Researcher: The target is a DUF429 domain-containing protein from a Saprospirales bacterium: MECLWGIDFGARRSGKTAVAIAIEGKVHFHQVEKGIDTDAWIENLMEKHPPTVVAIDAPLSLPAGWCGGIGDLFYRQCDEELKAMSPLFLGGLTGRAVKFSRKARVAGIDIIEAYPKGVVAKLLNCEYPEVGEDLSPLMKLLPEGTDLQLTAQPANEHQLDALICLVTAFRFAAEEAMTFGKYGEGLIYL

The starting minibinder has 65 residues: MNLTPEQLRKAKAAVLALLQEPGYEPDPSEEPPNDGPLGRALERAIGRPAARDWMRAFRRAWARQ

Computed backbone of the complex, before any changes:
Amino acid sequence: MECLWGIDFGARRSGKTAVAIAIEGKVHFHQVEKGIDTDAWIENLMEKHPPTVVAIDAPLSLPAGWCGGIGDLFYRQCDEELKAMSPLFLGGLTGRAVKFSRKARVAGIDIIEAYPKGVVAKLLNCEYPEVGEDLSPLMKLLPEGTDLQLTAQPANEHQLDALICLVTAFRFAAEEAMTFGKYGEGLIYL
Amino acid sequence: MNLTPEQLRKAKAAVLALLQEPGYEPDPSEEPPNDGPLGRALERAIGRPAARDWMRAFRRAWARQ
Repeated sequence: MECLWGIDFGARRSGKTAVAIAIEGKVHFHQVEKGIDTDAWIENLMEKHPPTVVAIDAPLSLPAGWCGGIGDLFYRQCDEELKAMSPLFLGGLTGRAVKFSRKARVAGIDIIEAYPKGVVAKLLNCEYPEVGEDLSPLMKLLPEGTDLQLTAQPANEHQLDALICLVTAFRFAAEEAMTFGKYGEGLIYL
Repeated sequence: MNLTPEQLRKAKAAVLALLQEPGYEPDPSEEPPNDGPLGRALERAIGRPAARDWMRAFRRAWARQ
């Protein structure tokens, strides 16, 4: 069975990491507890629900200036295009995300960088949704013919952001996602 | 930033090593870090004047967002 993930990726032990998992047309939310090592927690969850596509809200690359290329040391082209934060400002979170993405790709998983603020700004053209609001506008961004049912509403902002990342994962799998940045430096998908 | 190629190479190596250390996860919702771990790693790698030059560039990048 195809399994897609959206991840709102937080600091290692902050309790701010949430995963939205779509299995058999149903979305389940998973939330790490404060104090728990997010990376070990995610690995355990992947053993239970191995995904084919993961969309994650975290930088998966560094600016070209770090890899022997010409370019800025702080911002990637995708960051400038979407007004996203520099990967360097997140410190070890970026390092963890890059490491996670390499492991996922070795395992045959399509892992992409998502950006919920970009989805809202570019695709919804509205104020950022709040927990408890009608999510129909967001769900209309899913590819035509996608029948996806939430088993619960997002309980907090992190689960909401994970759901937005999950929408990007579906759009990517259907080849409908927008891309920002340049190949070789890293892309953000919406 | 006016680092020599050698200083830049050493600074990059020090920053990459720090990105792999447990516990260095600054909160980007705060003001730009006058970040002790980053500053110390840079001073060890390239000396204080060059480390201050790097940190000035880092803070300028922060101010642009």

Where do they meet?

Modeller: Binder helices 1 and 3 cover a largely hydrophobic target patch around Trp66, Phe74 and Phe89, while a binder loop runs past target Gly91 and Arg96. All structures and binding changes here are computed, not measured.

Researcher: Binder Lys12, in helix 1, rests on target Trp66 and hydrogen-bonds to the Gly65 backbone. Is K12Y a stronger or weaker binder?

Modeller: Weaker, by prediction, with no reliable pose. Tyrosine may lack the flexibility to make both contacts.

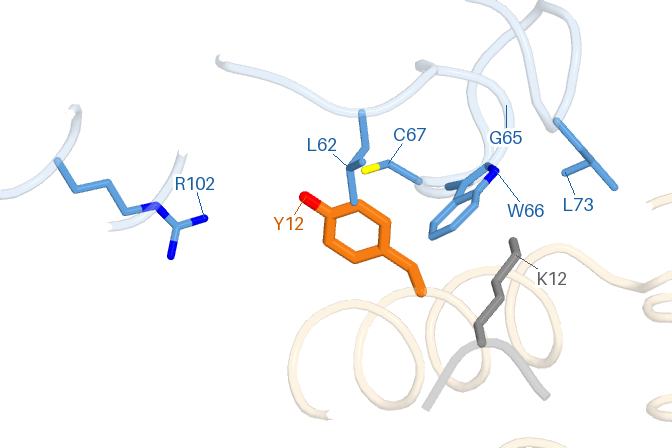
K12Y near target Gly65 and Trp66, with the old side chain gray, the new one orange and target residues blue. Here and below, any dashes link polar atoms that lie close in one sampled model; the text goes by what most predictions agree on, which may be fewer bonds.

Researcher: Binder Leu19, also in helix 1, lies against target Gly91. Does L19Q make it stick better?

Modeller: No, predicted binding is far worse, and the pose is uncertain. A polar amide probably covers this surface poorly.

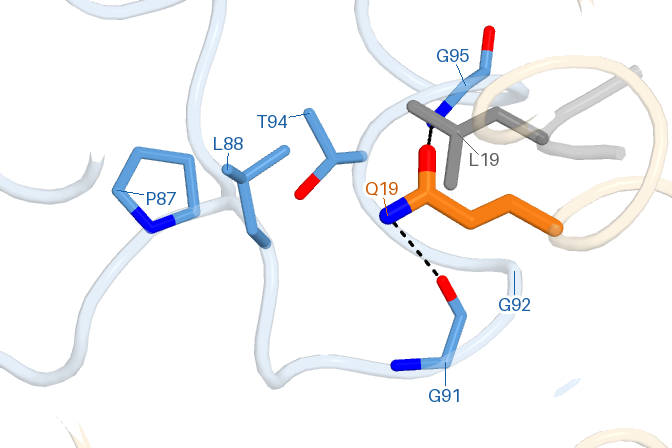
L19Q near target Leu88, Gly91 and Gly92.

Researcher: Binder Ala57, in helix 3, touches target Phe74. Verdict on A57Q?

Modeller: Strongly detrimental in the prediction, with no dependable pose. Glutamine may be too long and polar to sit against that ring.

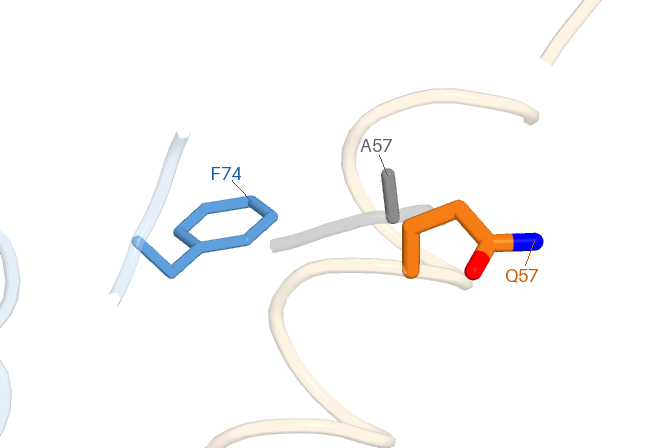
A57Q beside target Phe74.

Researcher: Does K12L, replacing the lysine that contacts target Gly65 and Trp66, strengthen the hold?

Modeller: No, modelled binding weakens, and the placement is unclear. Leucine's side chain cannot hydrogen-bond, which may explain it.

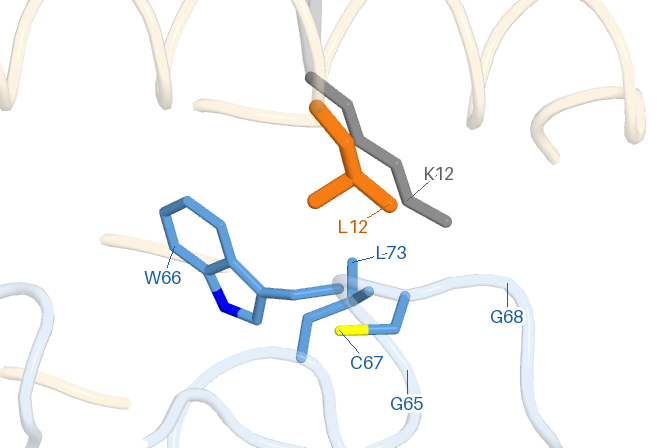
K12L near target Gly65, Trp66 and Leu73.

Researcher: Binder Trp54, in helix 3, packs against target Trp66 and Leu73. If I introduce W54L, does binding go down?

Modeller: Yes, it is predicted to drop, without a trustworthy pose. Leucine likely covers too little of the patch.

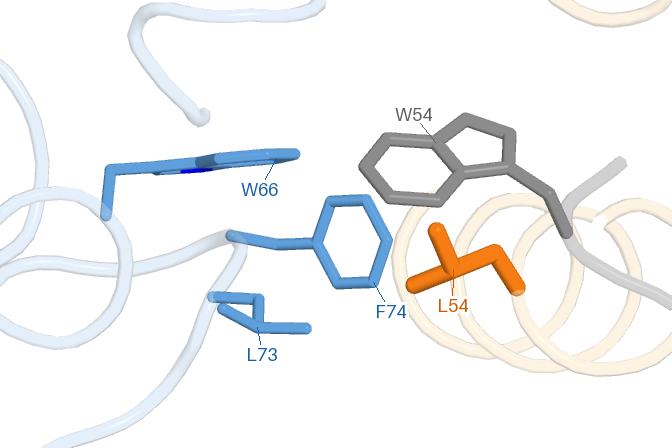
W54L near target Trp66, Leu73 and Phe74.

Researcher: Which describes K12F, at the lysine beside target Gly65 and Trp66: stronger or weaker?

Modeller: Predicted weaker, again with an uncertain pose. All three replacements remove a flexible, charged hydrogen-bond donor, so hydrophobic bulk seems no substitute.

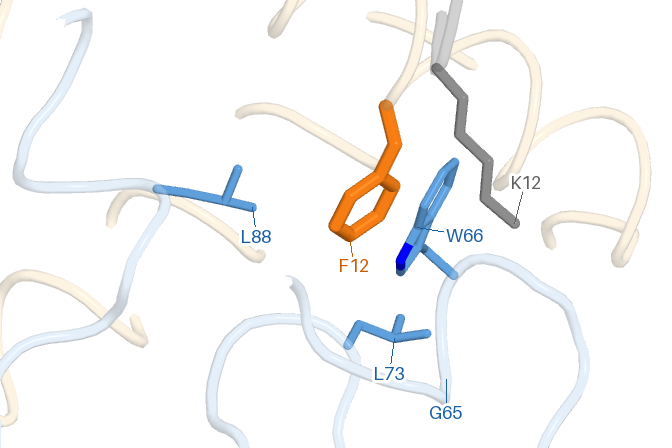
K12F near target Gly65 and Trp66.

Researcher: Binder Ala61, in helix 3, touches target Phe74 and Phe89, and its backbone hydrogen-bonds to Tyr75. Does A61D improve binding?

Modeller: No, computed binding is much worse, and no convincing pose emerges. Burying a charge among aromatic rings is probably costly.

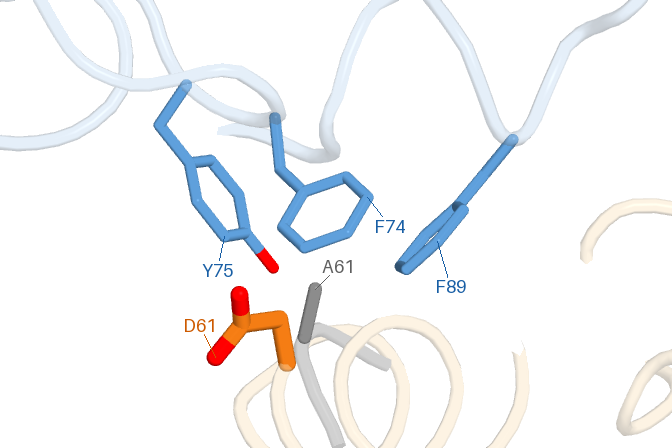
A61D near target Phe74, Tyr75 and Phe89.

Researcher: Verdict on L19W, at the leucine touching target Gly91?

Modeller: Beneficial, as predicted, and this design becomes the template, the base for further mutations. Binder Trp19 reaches target Leu62, Leu88, Gly91, Gly92, Thr94 and Gly95, while binder Lys12 gains a hydrogen bond to the target Trp66 backbone. Glycines lack side chains, which likely leaves room for a broad, flat ring.

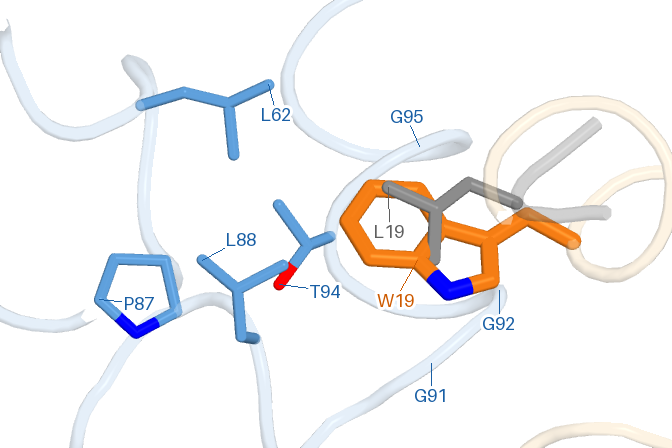
L19W among target Leu62, Leu88, Gly91, Gly92, Thr94 and Gly95.

Researcher: Binder Leu16, in helix 1, leans on target Trp66. Does L16V strengthen the hold?

Modeller: No, predicted binding is weaker. Valine only grazes that ring, apparently being too short, and binder Glu25 loses packing against target Leu93 and Arg96.

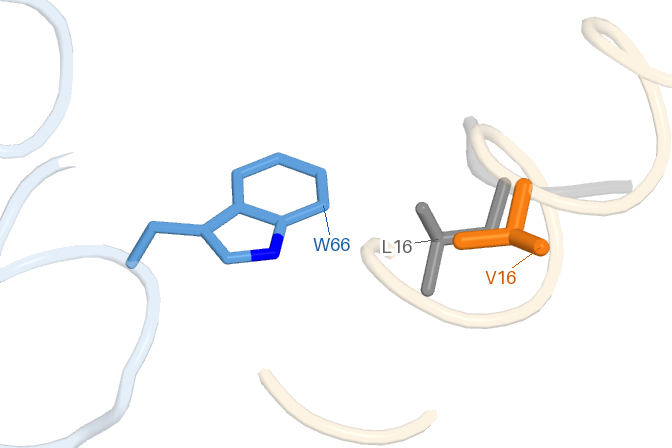
L16V beside target Trp66.

Researcher: Binder Pro33 sits in a loop with no consistent target contact. If I introduce P33L, does binding go down?

Modeller: Yes, it falls in the prediction. Leucine makes no lasting contact either. Binder Phe58 gains packing on target Leu88, but binder Tyr24 loses its backbone hydrogen bond to target Gly92, and binder Glu25 slips off target Gly92 and Leu93. The effect looks indirect.

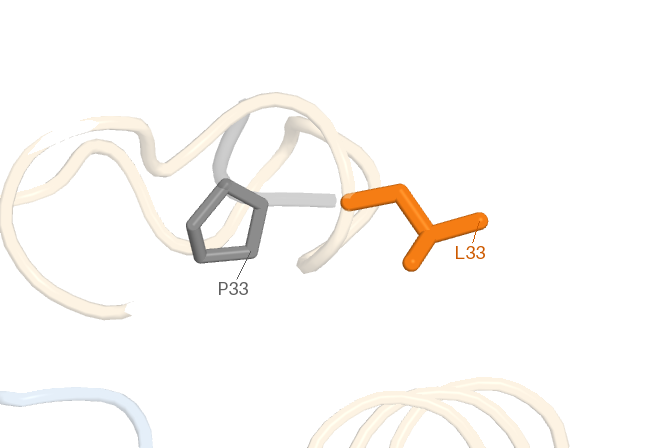
P33L, with the old binder overlaid on the new pose and no target residue close enough to draw.

Researcher: Binder Val15, in helix 1, contacts target Trp66. Is V15K stronger or weaker than the template?

Modeller: Far weaker, by prediction. Lysine touches target Trp66 and Leu88 and hydrogen-bonds to the Leu88 backbone, and binder Trp19 gains a bond to the target Gly91 backbone. Yet binder Tyr24 and Glu25 lose contacts at target Gly92. A long, charged chain probably suits this hydrophobic spot badly.

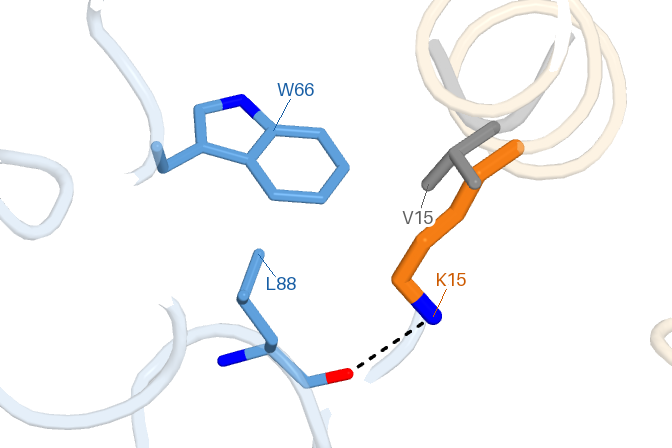
V15K near target Trp66 and Leu88.

Researcher: Does V15I, at that same valine against target Trp66, make it stick better?

Modeller: Yes, modelled binding improves, so Ile15 joins Trp19 in the template. It still touches target Trp66, and binder Met1 now meets target Leu73. The extra carbon plausibly fills a small gap.

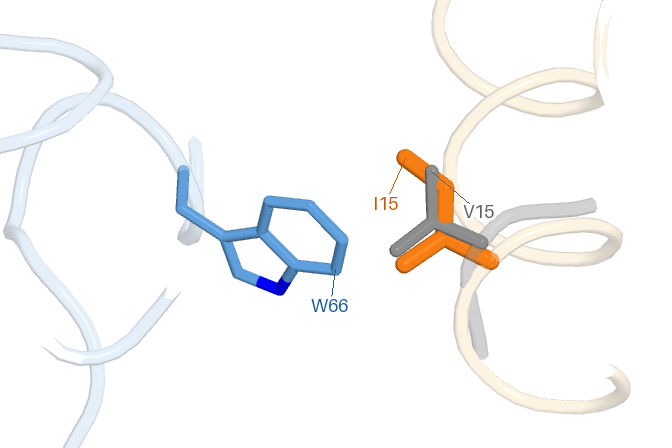
V15I beside target Trp66.

Researcher: Binder Gln7, in helix 1, has no regular target contact. Verdict on Q7E?

Modeller: Predicted neutral, so the template stays. Glutamate also stays clear of the target, presumably making its charge unimportant.

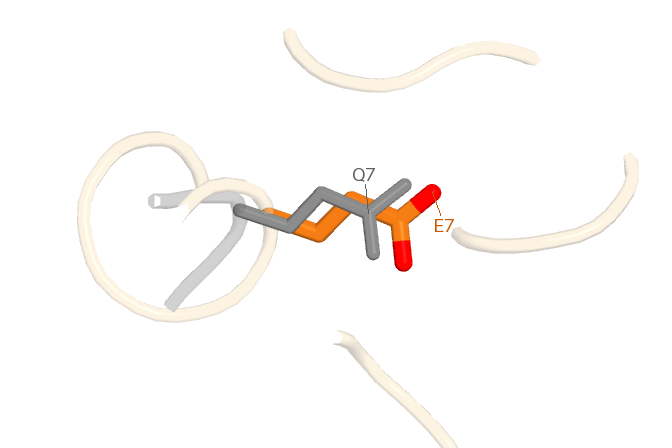
Q7E, with no target residue close enough to draw.

Researcher: Binder loop residue Glu25 touches target Ala11, Gly92 and Leu93, hydrogen-bonds to the Arg12 backbone and forms a salt bridge with Arg96. Does E25L strengthen the hold?

Modeller: No, predicted binding gets much weaker. Leucine merely brushes target Ala11. Binder Gln65 gains a hydrogen bond to target Tyr75, but binder Trp19, Tyr24 and Ala61 each lose a contact. The carboxylate probably anchors the loop.

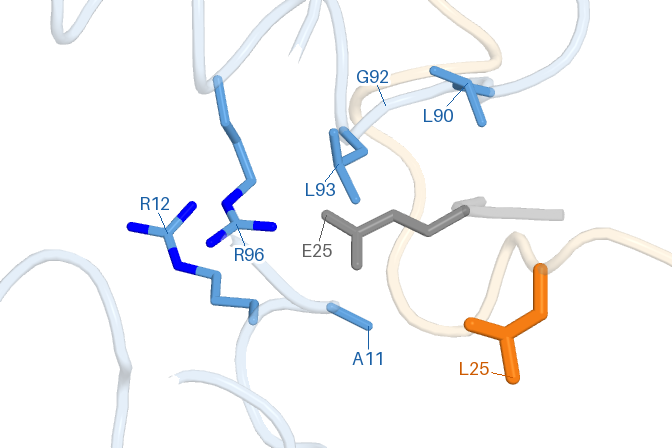
E25L near target Ala11, Arg12 and Arg96.

Researcher: If I instead introduce E25D at that salt-bridging glutamate, does binding go down?

Modeller: No, it is expected to hold roughly steady, and the template keeps Glu25. Aspartate loses the bridge but hydrogen-bonds to the backbones of target Arg12 and Arg13, while binder Ser29 bonds to target Lys16. These gains may offset the bridge and contacts lost by binder Tyr24, Pro26 and Pro28.

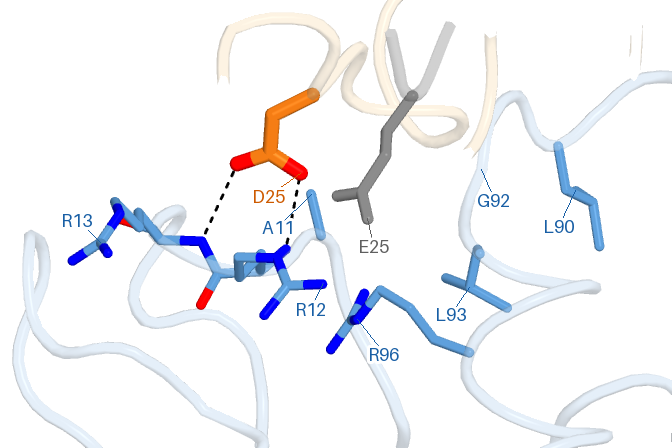
E25D near target Arg12, Arg13 and Arg96.

Researcher: Binder Ile15 rests on target Trp66. Is I15W stronger or weaker?

Modeller: Much weaker in the prediction, although tryptophan touches target Trp66, Phe74 and Leu88. Its bulk may crowd the interface.

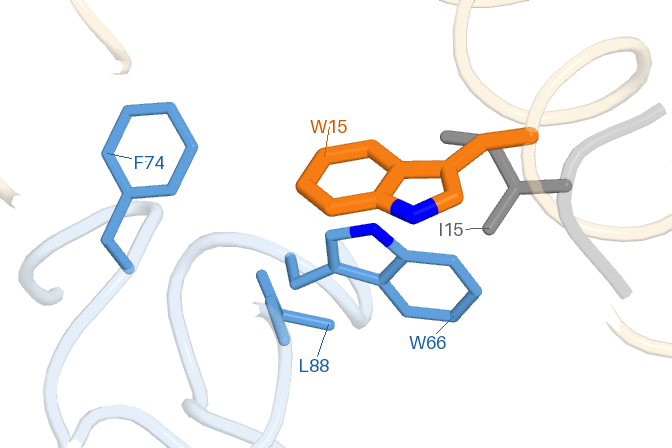
I15W near target Trp66, Phe74 and Leu88.

Researcher: Does I15M, at the same contact with target Trp66, improve binding?

Modeller: No, computed binding is far worse. Methionine keeps that contact, while binder Pro33 gains packing on target Phe89 and binder Ala61 loses it. The contacts hardly explain so large a drop, though only valine and isoleucine fare well here, suggesting that a compact, beta-branched shape matters.

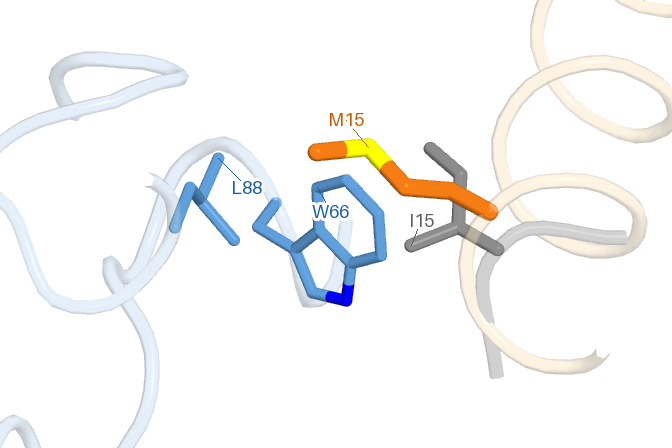
I15M near target Trp66 and Leu88.

Researcher: Verdict on P33T, at the loop proline with no consistent target contact?

Modeller: Predicted beneficial, and it enters the template. Threonine has no lasting contact either. Binder Phe58 gains packing on target Leu88, while binder Met1, Ala61 and Arg64 lose contacts with target Leu73, Phe89 and Asp72, respectively. These shifts don't explain the gain, and since leucine fares worse, removing proline is not enough.

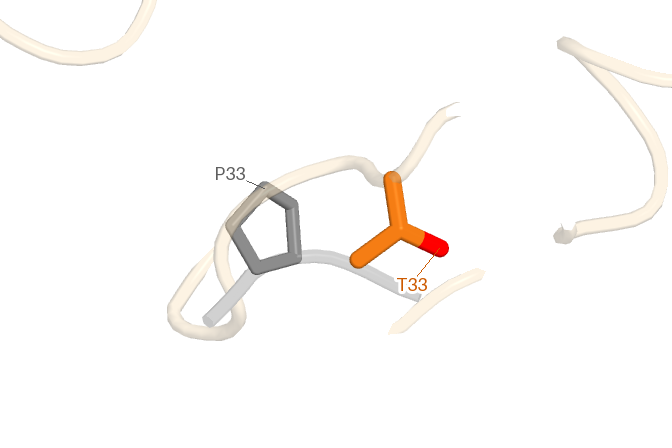
P33T, with the old binder overlaid on the new pose and no target residue close enough to draw.

Researcher: Which design is best overall?

Modeller: V15I+L19W+P33T, which has a confident modelled interface and is predicted to bind far better than the start: MNLTPEQLRKAKAAILALWQEPGYEPDPSEEPTNDGPLGRALERAIGRPAARDWMRAFRRAWARQ

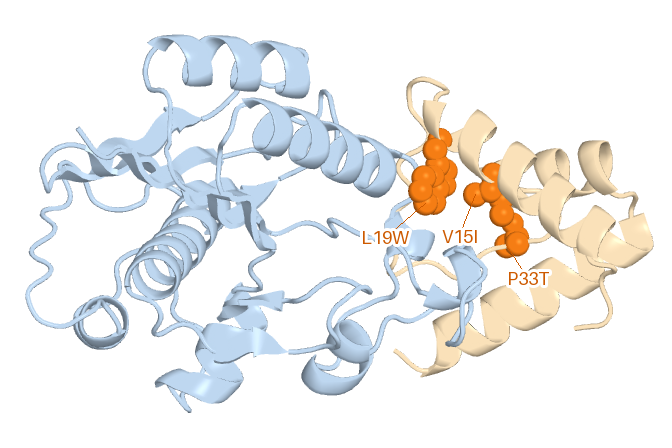
The whole final complex, with the target pale blue, the binder pale orange and side chains that differ from the start as orange spheres.

Researcher: What does this target want from a binder?

Modeller: The predictions favor closely fitted hydrophobic packing with a few polar anchors. Around target Trp66, they favor binder Lys12 for its hydrogen bond, compact Ile15, and the reach of Leu16 and Trp54. The target's glycine-rich stretch from Gly91 to Gly95 suits a broad ring, binder Trp19. Binder position 25 prefers an acidic side chain near target Arg12, and small alanines suit binder positions 57 and 61 against target Phe74.

Binder Tyr24, Pro26, Pro28, Phe58 and Trp62 also carry the modelled interface, as does a salt bridge from binder Arg64 to target Glu80, though no mutation probes them. Threonine is favored at binder position 33 for unclear reasons.

In the binder, the predictions argue against replacing the anchors at 12 and 25 with hydrophobic residues, shrinking 16 or 54, putting long or bulky chains at 15, and placing polar groups at 19, 57 or 61.